# Designing a nanobody against a Haemophilus JetD-domain protein

The target is a Wadjet protein JetD C-terminal domain-containing protein from Haemophilus.

Target sequence: MLGAGYGWQALAEAKWLNQCEIYYWGNLDTHGFAILDRLRRHFPHTISFLMDEETLLNYPYFWSKESKPKIENLTLLTEDELQLYLALQYHQFGKNVRLEQEFIPFSVVKSAIEKMTNSKNQEKK

Starting nanobody (both chains are numbered sequentially): EVQLVESGGGLVQAGESLRLSCAASGSTSNIVLMGWYRQPPGKQREGVAAIFRNGRLLYAESVKGRFAISKANAKNTVYLQMNSLRPEDTAVYYCKVDTRRADYWGQGTQVTVSS

Structure prediction before any mutation:
Amino acid sequence: MLGAGYGWQALAEAKWLNQCEIYYWGNLDTHGFAILDRLRRHFPHTISFLMDEETLLNYPYFWSKESKPKIENLTLLTEDELQLYLALQYHQFGKNVRLEQEFIPFSVVKSAIEKMTNSKNQEKK
Amino acid sequence: EVQLVESGGGLVQAGESLRLSCAASGSTSNIVLMGWYRQPPGKQREGVAAIFRNGRLLYAESVKGRFAISKANAKNTVYLQMNSLRPEDTAVYYCKVDTRRADYWGQGTQVTVSS
């Protein structure tokens, strides 16, 4: 799954990361949610951001197609994350629709990060 | 464990309708979503329609307005009404049930739409 170099770096970071707030931002596609699920196996406190239905629907012009979408059952997603993952699998927004994280404007990403660091109580639960 | 019993399917002409049903039994309290995938000849399985436990409906864009999914309360049975069928709807249709721990698949039923 991980290469030797990546595997070593992940192990080194695992001990340190248990003491940190962890935020995850990936592609809005089935692979992005599979990565989130796997990350939560090691860091259950991980919080996703900009991976919600509102974000997807705000940027329809930048939608593209995901090759070889995941169909596996993911057990560590929140209710909202799971609903979006399943909606992607069922093509509710079109066949294999994805929004790659690079198409979200940097100002939006910066604002989201600032809001998370300022809105501690809701995100720490 | 969840057990699935599917029924429906068959051969119809374009423009006609079919109704599929799928009953789930066993450990059904953890079901999050019930629905159907289909596998057209020579293609990958694709989601068709589903209903969440909270009542939210999912439809593939290609079937919106033609297919309707519904659920019989307390029976854990989901129905797929397929109207205005087209030859491209020809596929094996699989019932799928998602739980928080695993998914479960029916054995599939053939739907063939002739022109």

Nothing here was measured: all structures and effects on binding are computed predictions.

## The three CDRs

The first variant changes the nanobody's G to R at position 35, R to Q at 56 and R to L at 100. G35 grazes target Y90, R56 forms a salt bridge with target E53, and R100 hydrogen-bonds to the backbone of target L77 while resting against L82. Predicted binding is much weaker than for the starting design, which remains the running best. No reliable pose emerges, and the three edits cannot be judged separately.

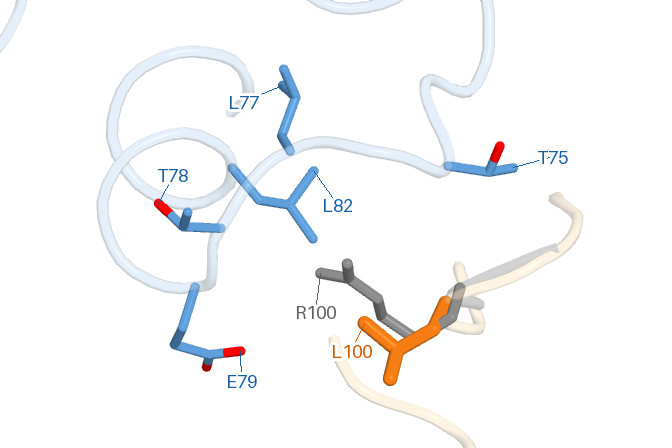
R to L at 100, overlaid on the earlier pose near target L77, E79 and L82, with the old side chain gray, the new one orange and target residues blue. These views use one predicted model apiece and draw its polar contacts as dashes; the discussion ignores those that don't recur across predictions.

Next come V to I at position 32, R to F at 101 and A to S at 102. V32 leans on target L82, R101 brushes N73 and T75, and the backbone of A102 bonds to N73. This variant comes out behind in the prediction. Its placement on the target is uncertain, leaving the cause open.

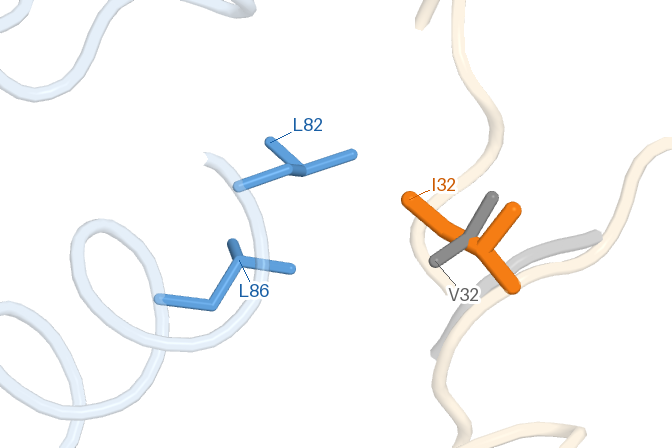
V to I at 32, with target L82 and L86.

Another variant takes G to D at position 35, R to K at 56 and R to D at 100, replacing the residues that meet target Y90, E53 and the L77/L82 pair, respectively. The predicted effect is strongly negative, with no dependable pose. Lysine keeps the charge at 56, but aspartate reverses it at 100 and adds one at 35, so several explanations are possible.

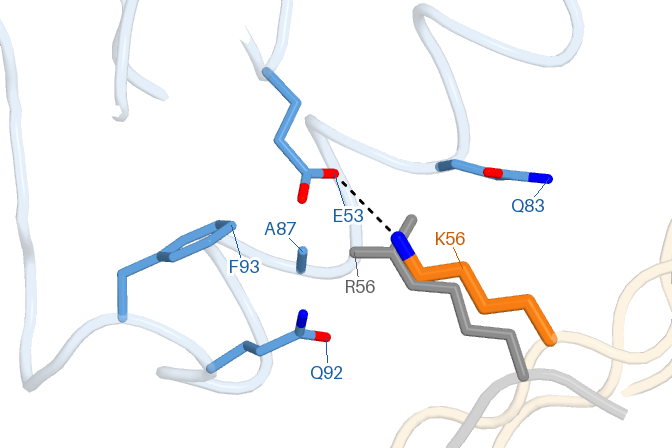
R to K at 56, with target E53, Q83 and Q92.

V to L at position 32 is then combined with L to N at 58 and Y to L at 59. V32 contacts target L82, L58 lies against A87, Y90 and Q92, and Y59 only skims Y90, H91 and Q92. The combination is predicted to be very damaging. No convincing complex forms in the model; putting a polar amide in place of a packing leucine is one possible cause.

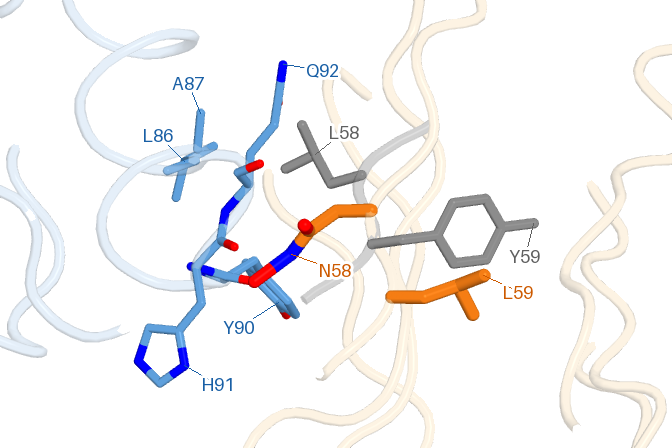
L to N at 58 and Y to L at 59, with target A87, Y90, H91 and Q92.

## Around the target's Q83–Q92 stretch

Still on the starting design, L becomes F at position 33, a CDR1 site nestled against target L86 and Y90. Predicted binding is weaker. The pose is too uncertain to read, but since both residues are hydrophobic, the size or rigidity of the ring is a likelier problem than polarity.

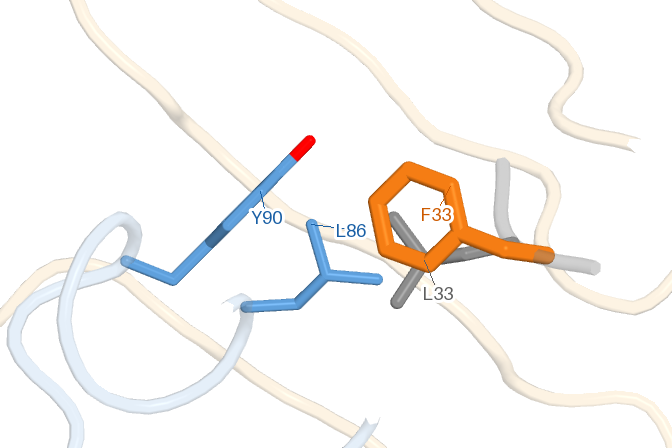
L to F at 33, with target L86 and Y90.

In CDR2, R to H at position 56 replaces the salt-bridge partner of target E53. This variant falls far behind in the prediction and lacks a trustworthy pose. Histidine is shorter and mostly uncharged at neutral pH, so it probably cannot supply arginine's combination of reach and charge.

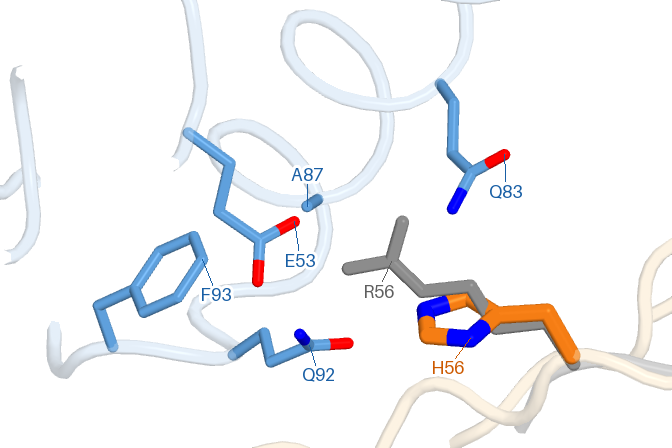
R to H at 56, with target E53 and Q83.

G to T at position 35 adds a side chain where the nanobody only just reaches target Y90. Predicted binding drops sharply, and the model cannot place the variant with confidence. Glycine's slight contact may be misleading: its value could lie in leaving room for the target's ring.

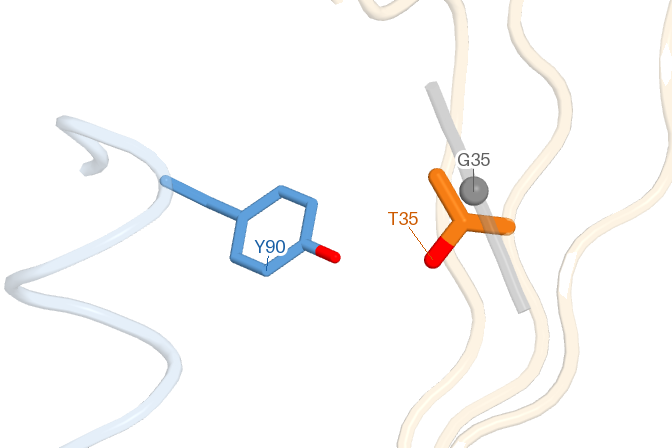
G to T at 35, with target Y90.

Y to Q at position 59 replaces a CDR2 ring that makes only glancing contact with target Y90, H91 and Q92. Predicted binding is much stronger, and this variant becomes the running best. The backbone of Q59 now hydrogen-bonds to target Q92, and neighboring L58 extends its packing to L86. Because the new bond comes from the main chain, glutamine probably helps indirectly, letting this strand settle against the target.

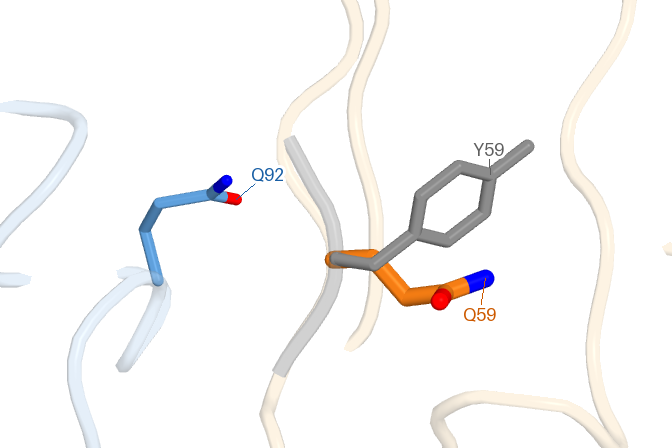
Y to Q at 59, with target Q92.

With Q59 in place, G to D at position 35 is tried alone, again at the fringe of target Y90. The predicted effect is heavily negative. The nanobody shifts, leaving D35 grazing target L86. Its L33 and Y37 both lose Y90, and R56 trades a hydrogen bond to Q83 for one to Q92. New contacts from nanobody V32 and R53 to target E79 do not compensate. As with threonine, the likely trouble is a side chain intruding on space that Y90 needs.

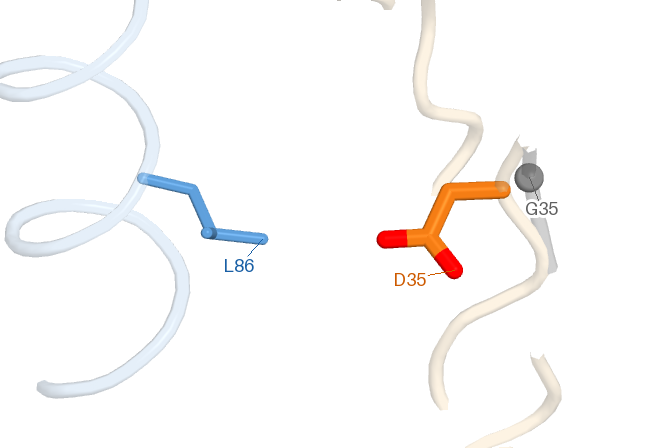
G to D at 35 beside target L86, with the old binder overlaid on the new pose.

## CDR3 and the target's N73–L82 stretch

A to S at position 102 alters a CDR3 residue that, in the running best, makes only faint contact with target N73. The edit is predicted to be tolerated, with essentially no change, and is not carried forward. S102 bonds to N73 through its backbone, so the added hydroxyl seems to contribute little.

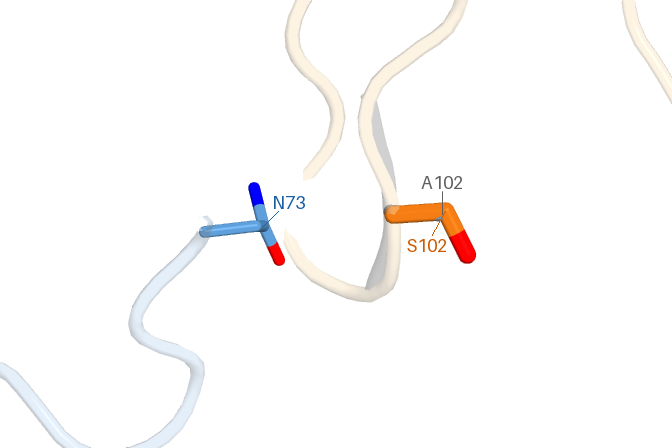
A to S at 102, with target N73.

R to L at position 100 now appears by itself. In the running best, this arginine bonds to the backbone of target L77, forms a salt bridge with E79 and packs against L82. The variant comes out behind in the prediction. Leucine only rests against E79, having no means of making either polar interaction, which probably explains the loss. Elsewhere, nanobody R53 picks up E79, D98 meets L86 and R101 bonds to N73, but the bonds from R56 to Q83 and E61 to H91 disappear.

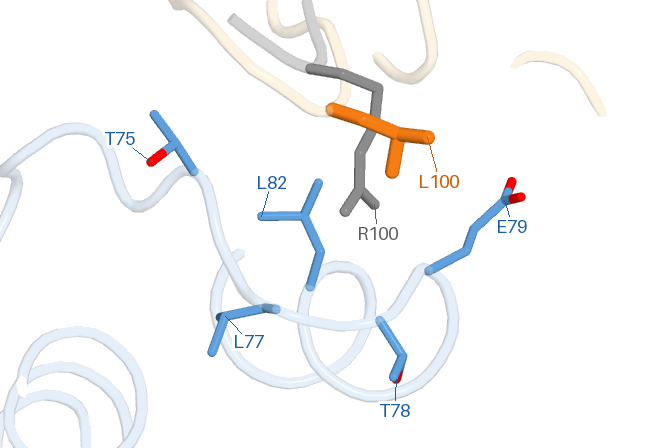
R to L at 100, with target L77, E79 and L82.

The next variant joins L to F at position 33, R to K at 56 and R to H at 100. The original residues hold target L86 and Y90, E53 and Q83, and L77, E79 and L82, respectively. Predicted binding is far weaker, and no credible pose is found. Phenylalanine at 33 was already unfavorable alone, so this says little about lysine or histidine individually.

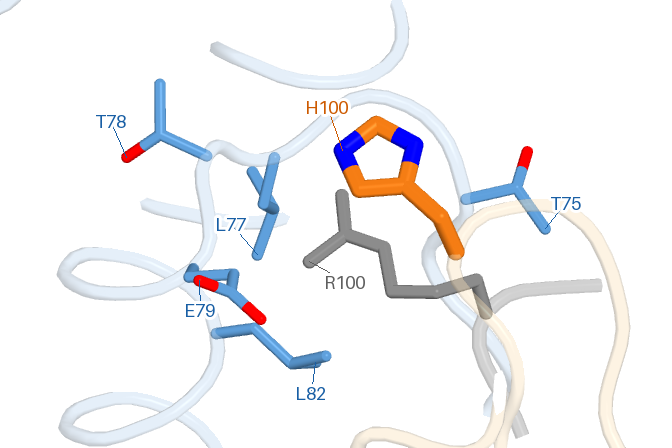
R to H at 100, with target L77, E79 and L82.

R to T at position 100 puts a short polar residue in place of the arginine spanning target L77, E79 and L82. This is predicted to be severely damaging. T100 loses all three partners and merely brushes T75. Leucine cost less, which suggests that length and packing surface matter here alongside charge and hydrogen bonding.

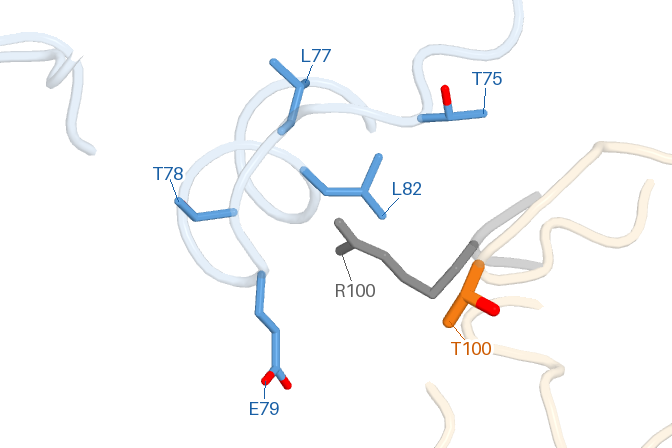
R to T at 100, with target T75, L77, E79 and L82.

## CDR2 and the flanks of CDR3

R to Y at position 56 comes with K to H at 96 and A to S at 102. R56 engages target E53 and Q83, K96 lightly touches I71, Q89 and Y90, and A102 grazes N73. The variant lands well behind the running best in the prediction, without a reliable pose. Serine at 102 was neutral alone, so suspicion falls on the other two edits, each of which removes a positive charge.

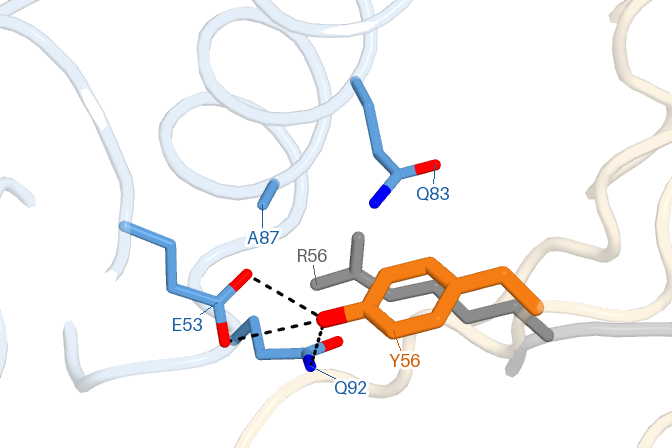
R to Y at 56, with target E53 and Q83.

Then A becomes G at position 50, L becomes P at 57 and A becomes G at 102. A50 sits against target Y90, while L57 and A102 are marginal contacts for Q92 and N73. The set is predicted to be advantageous, and all three edits join Q59 in the new running best.

G50 has less contact with Y90, P57 still only skims Q92, and the backbone of G102 bonds to N73. Nanobody V32 gains packing against target L82, K96 bonds to the backbone of I71, and D98 bonds to N73. The glycines may allow closer seating and proline may stiffen CDR2, but no single edit can be credited.

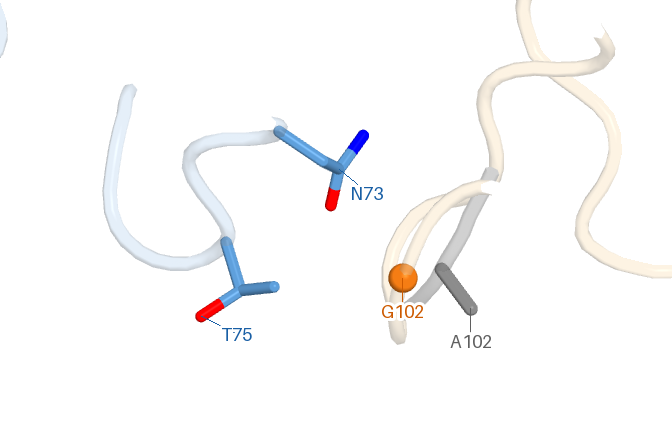
A to G at 102, with target N73 and T75.

On this background, L to V at position 58 shortens a side chain that covers target L86, A87, Y90 and Q92. The predicted effect is negative. Valine keeps the last three but no longer reaches L86, and the hydrogen bonds from nanobody Q59, K96 and D98 are lost. Leucine's extra length probably helps seat the nanobody as a whole.

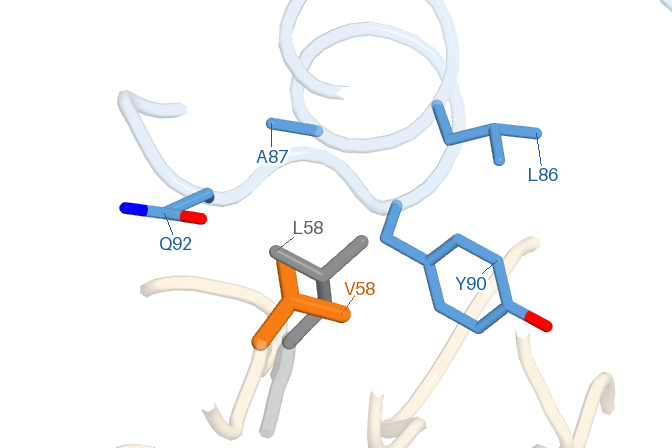
L to V at 58, with target L86, A87, Y90 and Q92.

In CDR3, D to S at position 98 is combined with G to N at 102 and D to F at 103. All three original residues meet target N73, through hydrogen bonds at 98 and 102 and packing at 103; D98 also contacts L86. Predicted binding is substantially weaker. F103 lies against E72 and N73, and nanobody R101 gains a backbone bond to N73, but S98 and N102 hardly engage the target. The bonds from K96 and T99 go too, as does V32's contact with L82. The added aromatic packing apparently cannot replace this polar network, though the edits' separate effects are unknown.

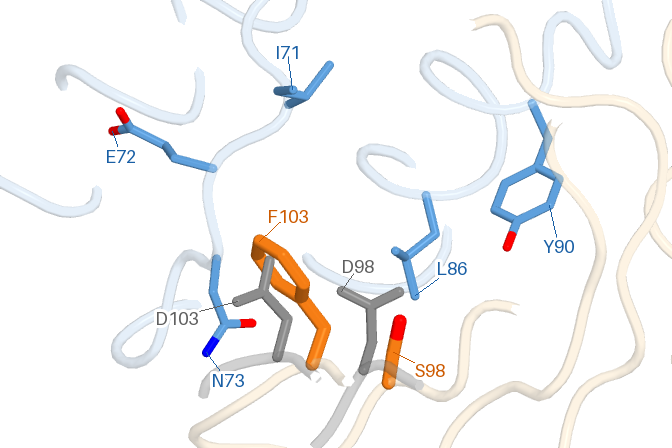
D to F at 103 and D to S at 98, with target E72, N73 and L86.

## What the target asks of a binder

The best design overall carries A to G at position 50, L to P at 57, Y to Q at 59 and A to G at 102. Its modelled interface is confident, and its predicted binding is much stronger than the starting design's.

Final nanobody: EVQLVESGGGLVQAGESLRLSCAASGSTSNIVLMGWYRQPPGKQREGVAGIFRNGRPLQAESVKGRFAISKANAKNTVYLQMNSLRPEDTAVYYCKVDTRRGDYWGQGTQVTVSS

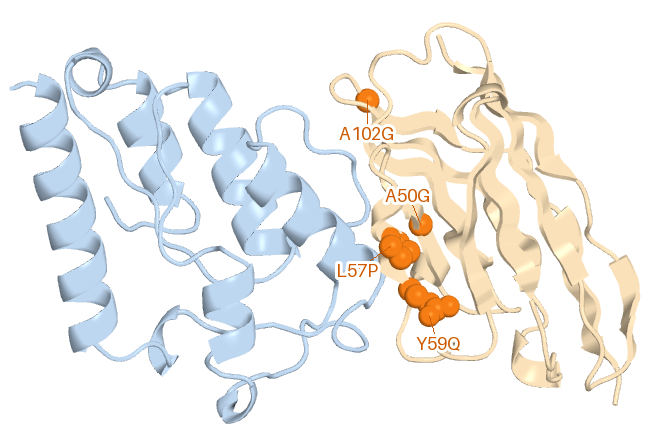
The final complex, with the target pale blue, the nanobody pale orange and side chains that differ from the start as orange spheres.

The predictions favor closely fitted hydrophobic side chains over the target's helical L82, L86 and Y90. Nanobody V32, L33, Y37, F52 and L58 provide them. Leucine is preferred to phenylalanine at 33 and to valine at 58, and position 35 does best as glycine.

They also favor long, positively charged arginines at nanobody position 56, facing target E53 and Q83, and at 100, reaching the L77 backbone and L82. Glutamine is preferred to tyrosine at 59, where the main chain of nanobody residues 59 to 61 bonds to target Y90, H91 and Q92.

Around target I71 and N73, the favored arrangement is polar, with hydrogen bonds from nanobody K96 and D98 and the backbones of T99 and G102. G50, P57 and G102 are supported only as a group. The changes to avoid, on these predictions, are adding a side chain at 35, resizing the leucines at 33 and 58, shortening the arginines at 56 and 100, and dismantling the bonds around target N73.